# Editing a minibinder against a clostridial DUF2892 protein

The target was a DUF2892 domain-containing protein from Clostridium.

Target sequence: MEINSVDIIRELLLKDNKSKSRFIPNSLERVRKNSNYKDNLRIVNDIINNVNYYKDKDEEFINKRIYEISMEWDIERILETHASILILTGLIFGTCINRKWYLLSATAGAFLLQYAIQGWCLPIIPLRKAGVKTPYEICTEIIALKVLTYQKNN

Starting binder sequence: HKHRAIIALEVLRLVAQYFYNFFKRMAKNPGGKKLALKLMKALAKIVNKIADEVEKKADEDEKEAVKKLKKTIKEMLEEYVKEMEEIVQ

Here is the predicted structure of the unmutated complex.
């Protein structure tokens, strides 16, 4: 059975089914189902173009690219970092400036909770527009690149 | 009682620096360039407003240091906006 790296990407990232979003969606779909389709498509096309670029490269270059991709910040790490910074800032400002700043901490925590449960919060919109990938998308790109190296060695 | 306003301004400076570097990474993606610039300009406005609030509440004995640090933050933000405009251009 021949496995095409681009077909893997299309099957895992573009296969749009008609299942509806759930209040607690499954881990693989939660961000994609709640993100703008055009932004999702642009990210997938970038992944496909990257994999096609490496079809002609040595295994060494492909492995180097795999390492670079594995060090990218996914959307979950970015959201966790931003929320943590805002929570800490709100606590410090609430103590040092004005008690109203504790509301910043509460709001950041609420957005993080919403994201944790539903896979969406308002800050995702600019992040996906900027091309920030999910862990699932990063993993898919890595798998596609590893398939290339397997095919070259066989 | 002496360093609350200075601490708040230093935290503000570090947070602004973090977000500037994040917006700069966002601007590397063509889809995010215009948005990154808009967010940077909004950040500059918000940070300056917060710095003004901190200055108002500063104790008299730290007022001069707070005023100097606020000016430094304002100049830093102006530089960040200019750098972002060049990247997006």
């Amino acid at each position: 059975m021949e496995i095409n790296s681009v077909d893997i990407i299309r099957e895992l990232l573009l296969k749009d089914n008609k299942s509806k979003s759930r209040f607690i969606p499954n881990s693989l779909e939660r961000v994609r189902k709640n993100s703008n389709y055009k932004d999702n498509l642009r990210i997938v096309n970038d992944i496909i173009n990257n994999v096609n670029y490496y079809k002609d490269k040595d295994e060494e270059f492909i492995n180097k690219r795999i390492y670079e991709i594995s060090m990218e910040w996914d959307i979950e790490r970015i959201l966790e970092t931003h929320a943590s910074i805002l929570i800490l800032t709100g606590l410090i400002f609430g103590t040092c400036i004005n008690r109203k700043w504790y509301l910043l901490s509460a709001t950041a925590g609420a957005f993080l909770l919403q994201y944790a449960i539903q896979g969406w919060c308002l800050p995702i919109i600019p992040l996906r527009k900027a091309g920030v990938k999910t862990p699932y998308e990063i993993c898919t790109e890595i798998i596609a690149l590893k398939v290339l190296t397997y095919q070259k060695n066989n | 009682h002496k360093h609350r306003a200075i601490i708040a301004l230093e935290v503000l400076r570090l947070v602004a620096q973090y977000f500037y570097n994040f917006f700069k990474r966002m601007a590397k993606n063509p889809g995010g360039k215009k948005l990154a610039l808009k967010l940077m300009k909004a950040l500059a406005k918000i940070v300056n407003k917060i710095a003004d609030e901190v200055e108002k509440k500063a104790d008299e004995d730290e007022k001069e240091a707070v005023k100097k640090l606020k000016k430094t933050i304002k100049e830093m933000l102006e530089e960040y906006v200019k750098e972002m405009e060049e990247i997006v251009q």

All structures and binding outcomes here were predicted in silico rather than measured.

## The two helices and their connecting loop

F22Y rendered the binder less sticky in the prediction than the starting design, which remained the reference. On binder helix 1, F22 lay against target I78, H82 and L127. Tyrosine kept those neighbours, although binder E53 lost touch with target I97. The local contacts did not explain the decline, but a hydroxyl may have been costly to bury in this largely nonpolar spot.

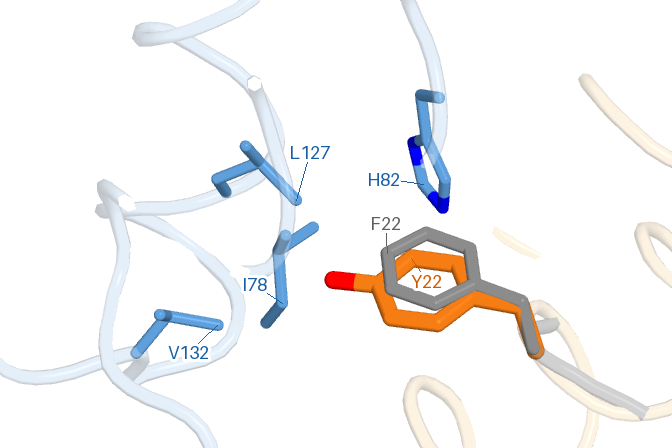
F22Y beside target I78, H82, L127 and V132, with the old side chain gray, the new one orange and target residues blue. In every panel, a dashed line is a polar contact in that particular model; the text goes by what most predictions agree on, which may be fewer bonds.

I50Y+V54E was predicted to be a severe impairment. On binder helix 2, I50 had rested against target F93 and W101, and V54 against target I97. The variant could not be placed reliably, so I could read no new contacts. A bulkier ring or a charge on this greasy patch could each have been responsible.

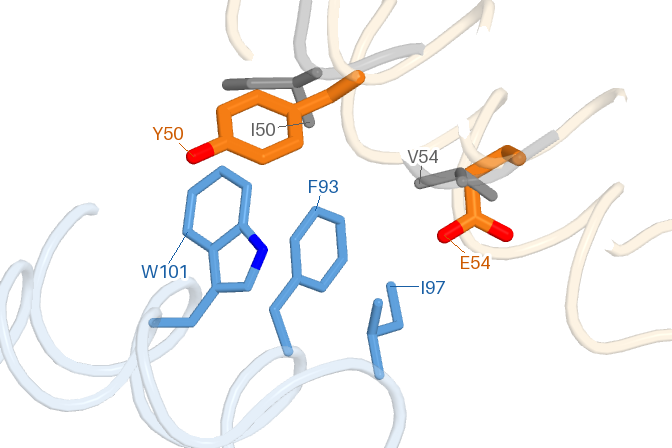
I50Y+V54E with target F93, I97 and W101.

Next to the reference, the F22Y+N29T variant was predicted to bind worse. Binder Y22 met target I78 and H82 but missed L127. In the binder's loop, N29 had hydrogen-bonded to the backbone of target A130, which threonine only grazed. Since F22Y had already hurt alone, I could say only that N29T did not rescue it.

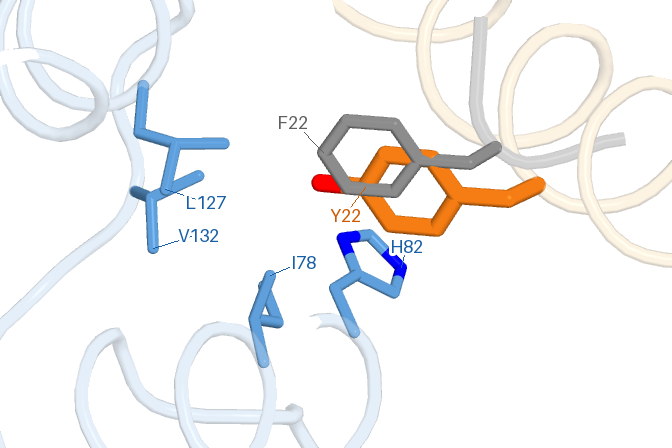
F22Y with target I78, H82, L127 and V132.

N29K left the modelled binder about as sticky as before, and the reference stood. Lysine gave up the hydrogen bond to target A130 and merely brushed target E72, A130 and G131. Binder L12, F19 and E53 also lost contact with target F93, L86 and I97, respectively. The contacts did not show why these losses cost so little.

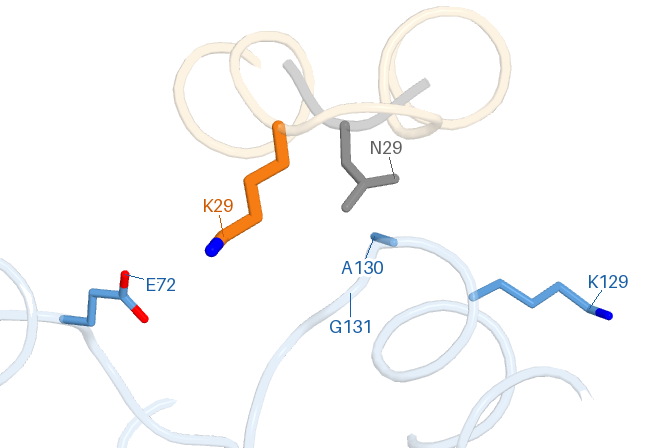
N29K with target E72, K129, A130 and G131.

## Around target C96, W101 and D46

R4M+E53K came out as a probable impairment to computed binding. Binder R4 had leaned on target C96 and hydrogen-bonded to the backbone of T95; methionine, whose side chain has no donor, kept only C96. Binder E53 had touched target I97, whereas lysine found no stable partner. Binder F19, N29 and K57 lost some packing too, and neither edit could be blamed alone.

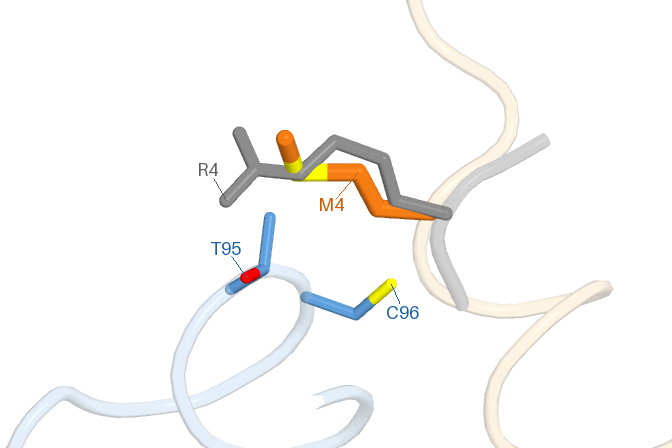
R4M with target T95 and C96.

Compared with the reference, R4G+I50T was expected to bind worse. Glycine lost the bond to target T95 and scarcely reached C96. Threonine still met target F93 and W101, as isoleucine had, but offered a smaller, more polar surface. Either change might have mattered, as might glycine's tendency to loosen a helix.

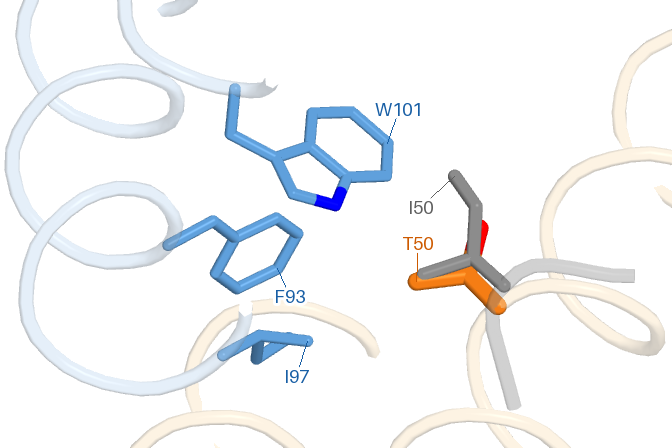
I50T with target F93, I97 and W101.

G31R+I50P made the binder stickier in the prediction, and this variant became the reference. Binder G31 had only skimmed target K129; arginine formed a salt bridge with target D46 and lay against R42 despite their like charges. Binder P50 kept target W101 but let go of F93.

Nearby, binder E53 gained a salt bridge to target K100 and a hydrogen bond to W101, and binder V54 reached target F93, while binder L12 and N29 lost packing. The new polar pairings plausibly drove the gain, though I could not divide the credit between the edits.

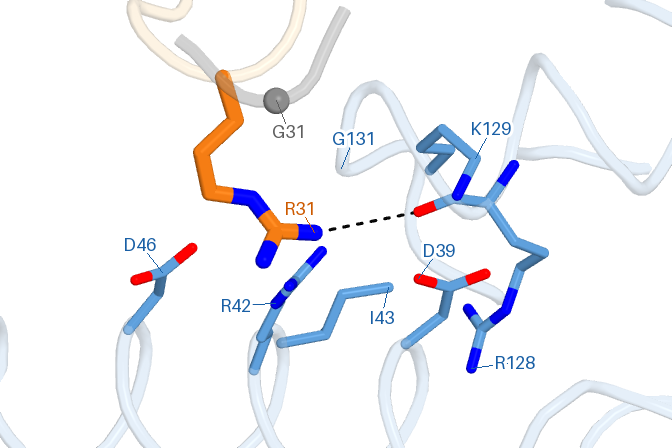
G31R with target residues including R42, I43, D46 and K129.

## The surface from target H82 to I97

For F22V+K57I, the prediction was a large impairment. Binder F22 had spanned target I78, H82 and L127, but valine reached only H82. Isoleucine stayed against target I97 without the hydrogen bond that binder K57 had made to its backbone, and binder E53 lost its salt bridge. Taken with F22Y, this suggested that position 22 suited a large, nonpolar ring, although the valine was never tested alone.

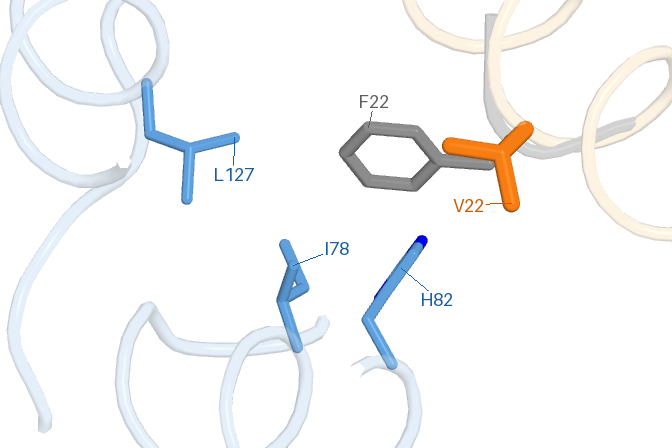
F22V with target I78, H82 and L127.

Next to the reference, the R4W variant was predicted to bind far worse. In this reference, binder R4 rested against target C96 with no bond to T95. Tryptophan hardly met C96, and the salt bridge from binder E53 to target K100 disappeared. Perhaps a rigid indole could not settle where a flexible chain had, but the contacts only partly explained so large a drop.

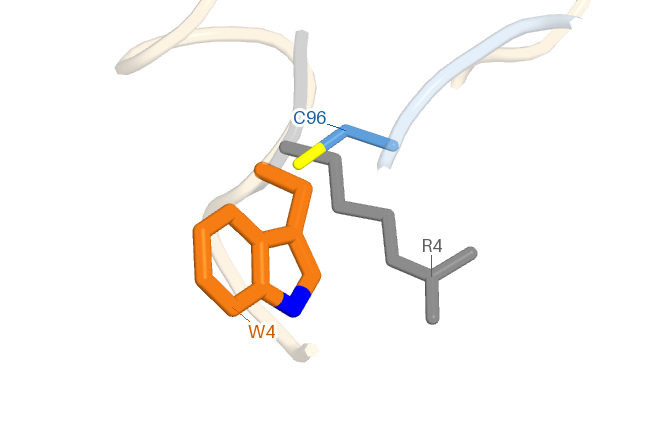
R4W with target C96.

M26L+V54A rendered the modelled binder stickier, and both edits passed into the reference. Binder M26 had sat against target A130, whereas leucine only brushed A130 and V132. Alanine kept binder V54's contact with target I97 but lost F93.

Elsewhere, binder L12 regained target F93 and binder R25 met target W73, while the binder's E53 salt bridge and K57 hydrogen bond went. Both edited side chains engaged less, so the benefit may have come from letting the helices seat differently.

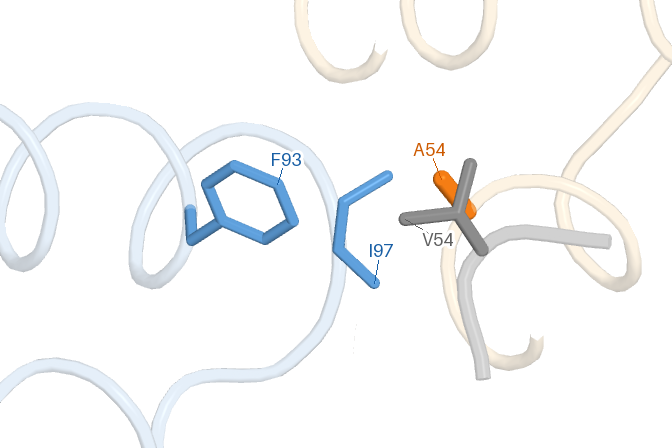
V54A with target F93 and I97.

## Around target A130 and the F93 patch

L35I was a probable wash for predicted binding and was not carried forward. Binder L35 had contacted target P126; isoleucine added K129 and A130, and binder F22 picked up target L127 again. Either aliphatic side chain seemed adequate, and the broader contact brought no clear benefit.

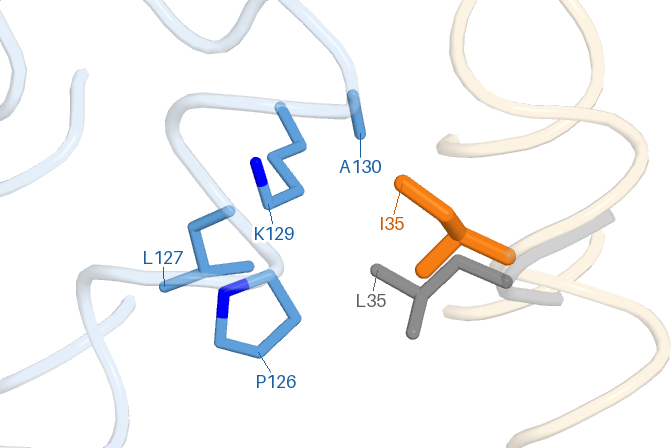
L35I with target P126, L127, K129 and A130.

Against the current reference, N29K was predicted to bind better, and it was carried forward. Lysine traded asparagine's hydrogen bond to target A130 for a salt bridge with target E72 and packing against V132. Binder P30 now met target D46, and binder R31 hydrogen-bonded to the backbone of target K129 and A130.

The same edit had been neutral in the starting design, where it formed no salt bridge. I inferred that the intervening edits had positioned the loop so that the lysine could reach its acidic partner.

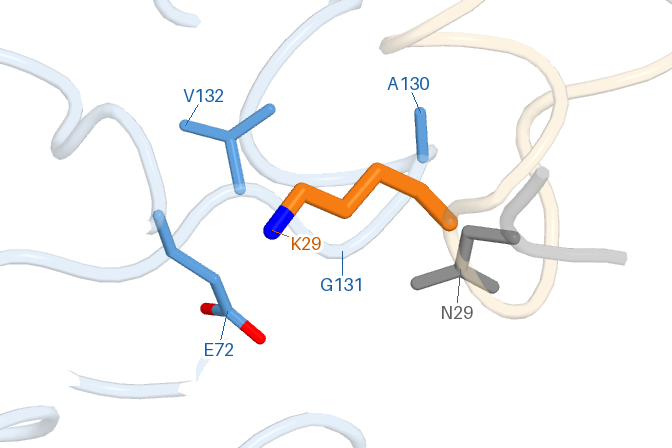
N29K with target E72, A130, G131 and V132.

G32R made the binder less sticky in the calculation. Binder G32, at the start of helix 2, had only grazed target A130. Arginine lay against it and hydrogen-bonded to the backbone of A130 and G131. Despite further gains at target I97 and W101, binder V11, F19 and R25 lost target F93, L86 and W73, respectively. The local gain may have come at the expense of helix 1's fit.

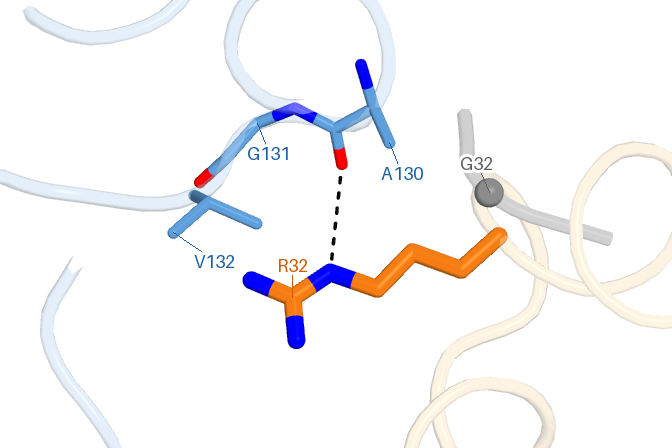
G32R with target A130, G131 and V132.

G32S+P50Q was computed to be a severe impairment. In the reference, binder G32 sat at the edge of target A130, and binder P50 lay against target F93 and W101. The variant yielded no trustworthy bound arrangement. A polar amide may have suited the aromatic patch poorly, or the end of the loop may have needed glycine's flexibility.

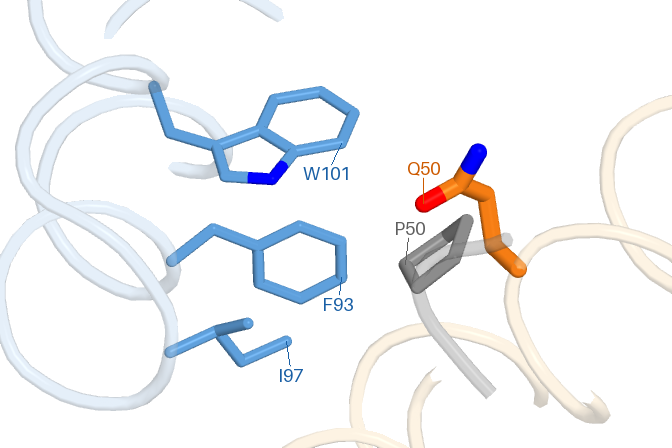
P50Q with target F93, I97 and W101.

Next to the reference, the K29L+A54W variant was expected to bind worse. Leucine touched target A130, G131 and V132 but could not replace lysine's salt bridge to E72. Tryptophan covered target F93, I97 and W101, where alanine had just skimmed I97, yet binder P50 lost target F93 and binder E53 lost target N98. The missing charge, crowding by the indole, or both could have explained the result.

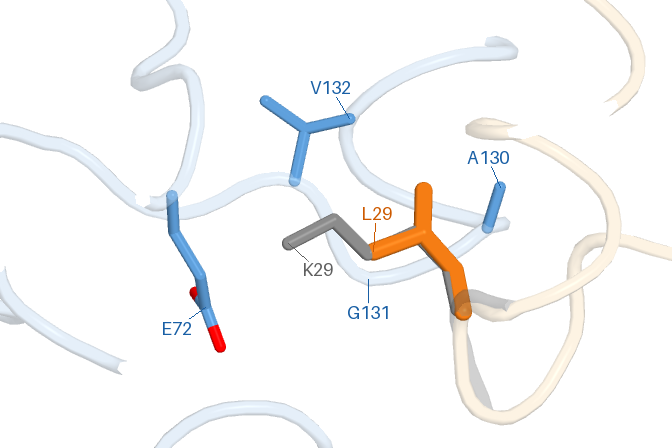
K29L with target E72, A130, G131 and V132.

## The interface as a whole

The best design carried M26L+N29K+G31R+I50P+V54A. It was predicted to bind far better than the starting design, with a confidently modelled interface.

Final binder sequence: HKHRAIIALEVLRLVAQYFYNFFKRLAKKPRGKKLALKLMKALAKIVNKPADEAEKKADEDEKEAVKKLKKTIKEMLEEYVKEMEEIVQ

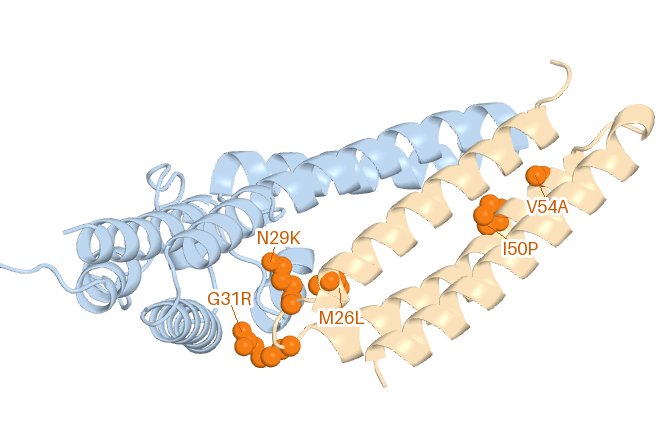
The final complex, with the target pale blue, the binder pale orange and the side chains that differ from the start as orange spheres.

The predictions favored a hydrophobic face on helix 1. Binder A8, V11 and L12 gathered around target F93, while binder V15, Y18, F19 and F22 covered the stretch from target I78 to L86, with Y18 hydrogen-bonded to target H82. Of these, only position 22 was varied, and phenylalanine fared best. Every variant that replaced binder R4, beside target C96, declined.

In the loop, they favored long, positive side chains within reach of acids: binder K29 at target E72, and binder R31 at target D46, followed by glycine at 32. On helix 2, they favored compact, nonpolar residues at 50 and 54 facing target F93, I97 and W101, although those positions were only ever edited alongside another.

They argued against a hydroxyl on the ring at binder position 22, tryptophan at 4 and arginine at 32, and, less certainly, against polar or bulky residues at 50 and 54. Large side chains that gained contacts while costing other binder residues theirs were best avoided.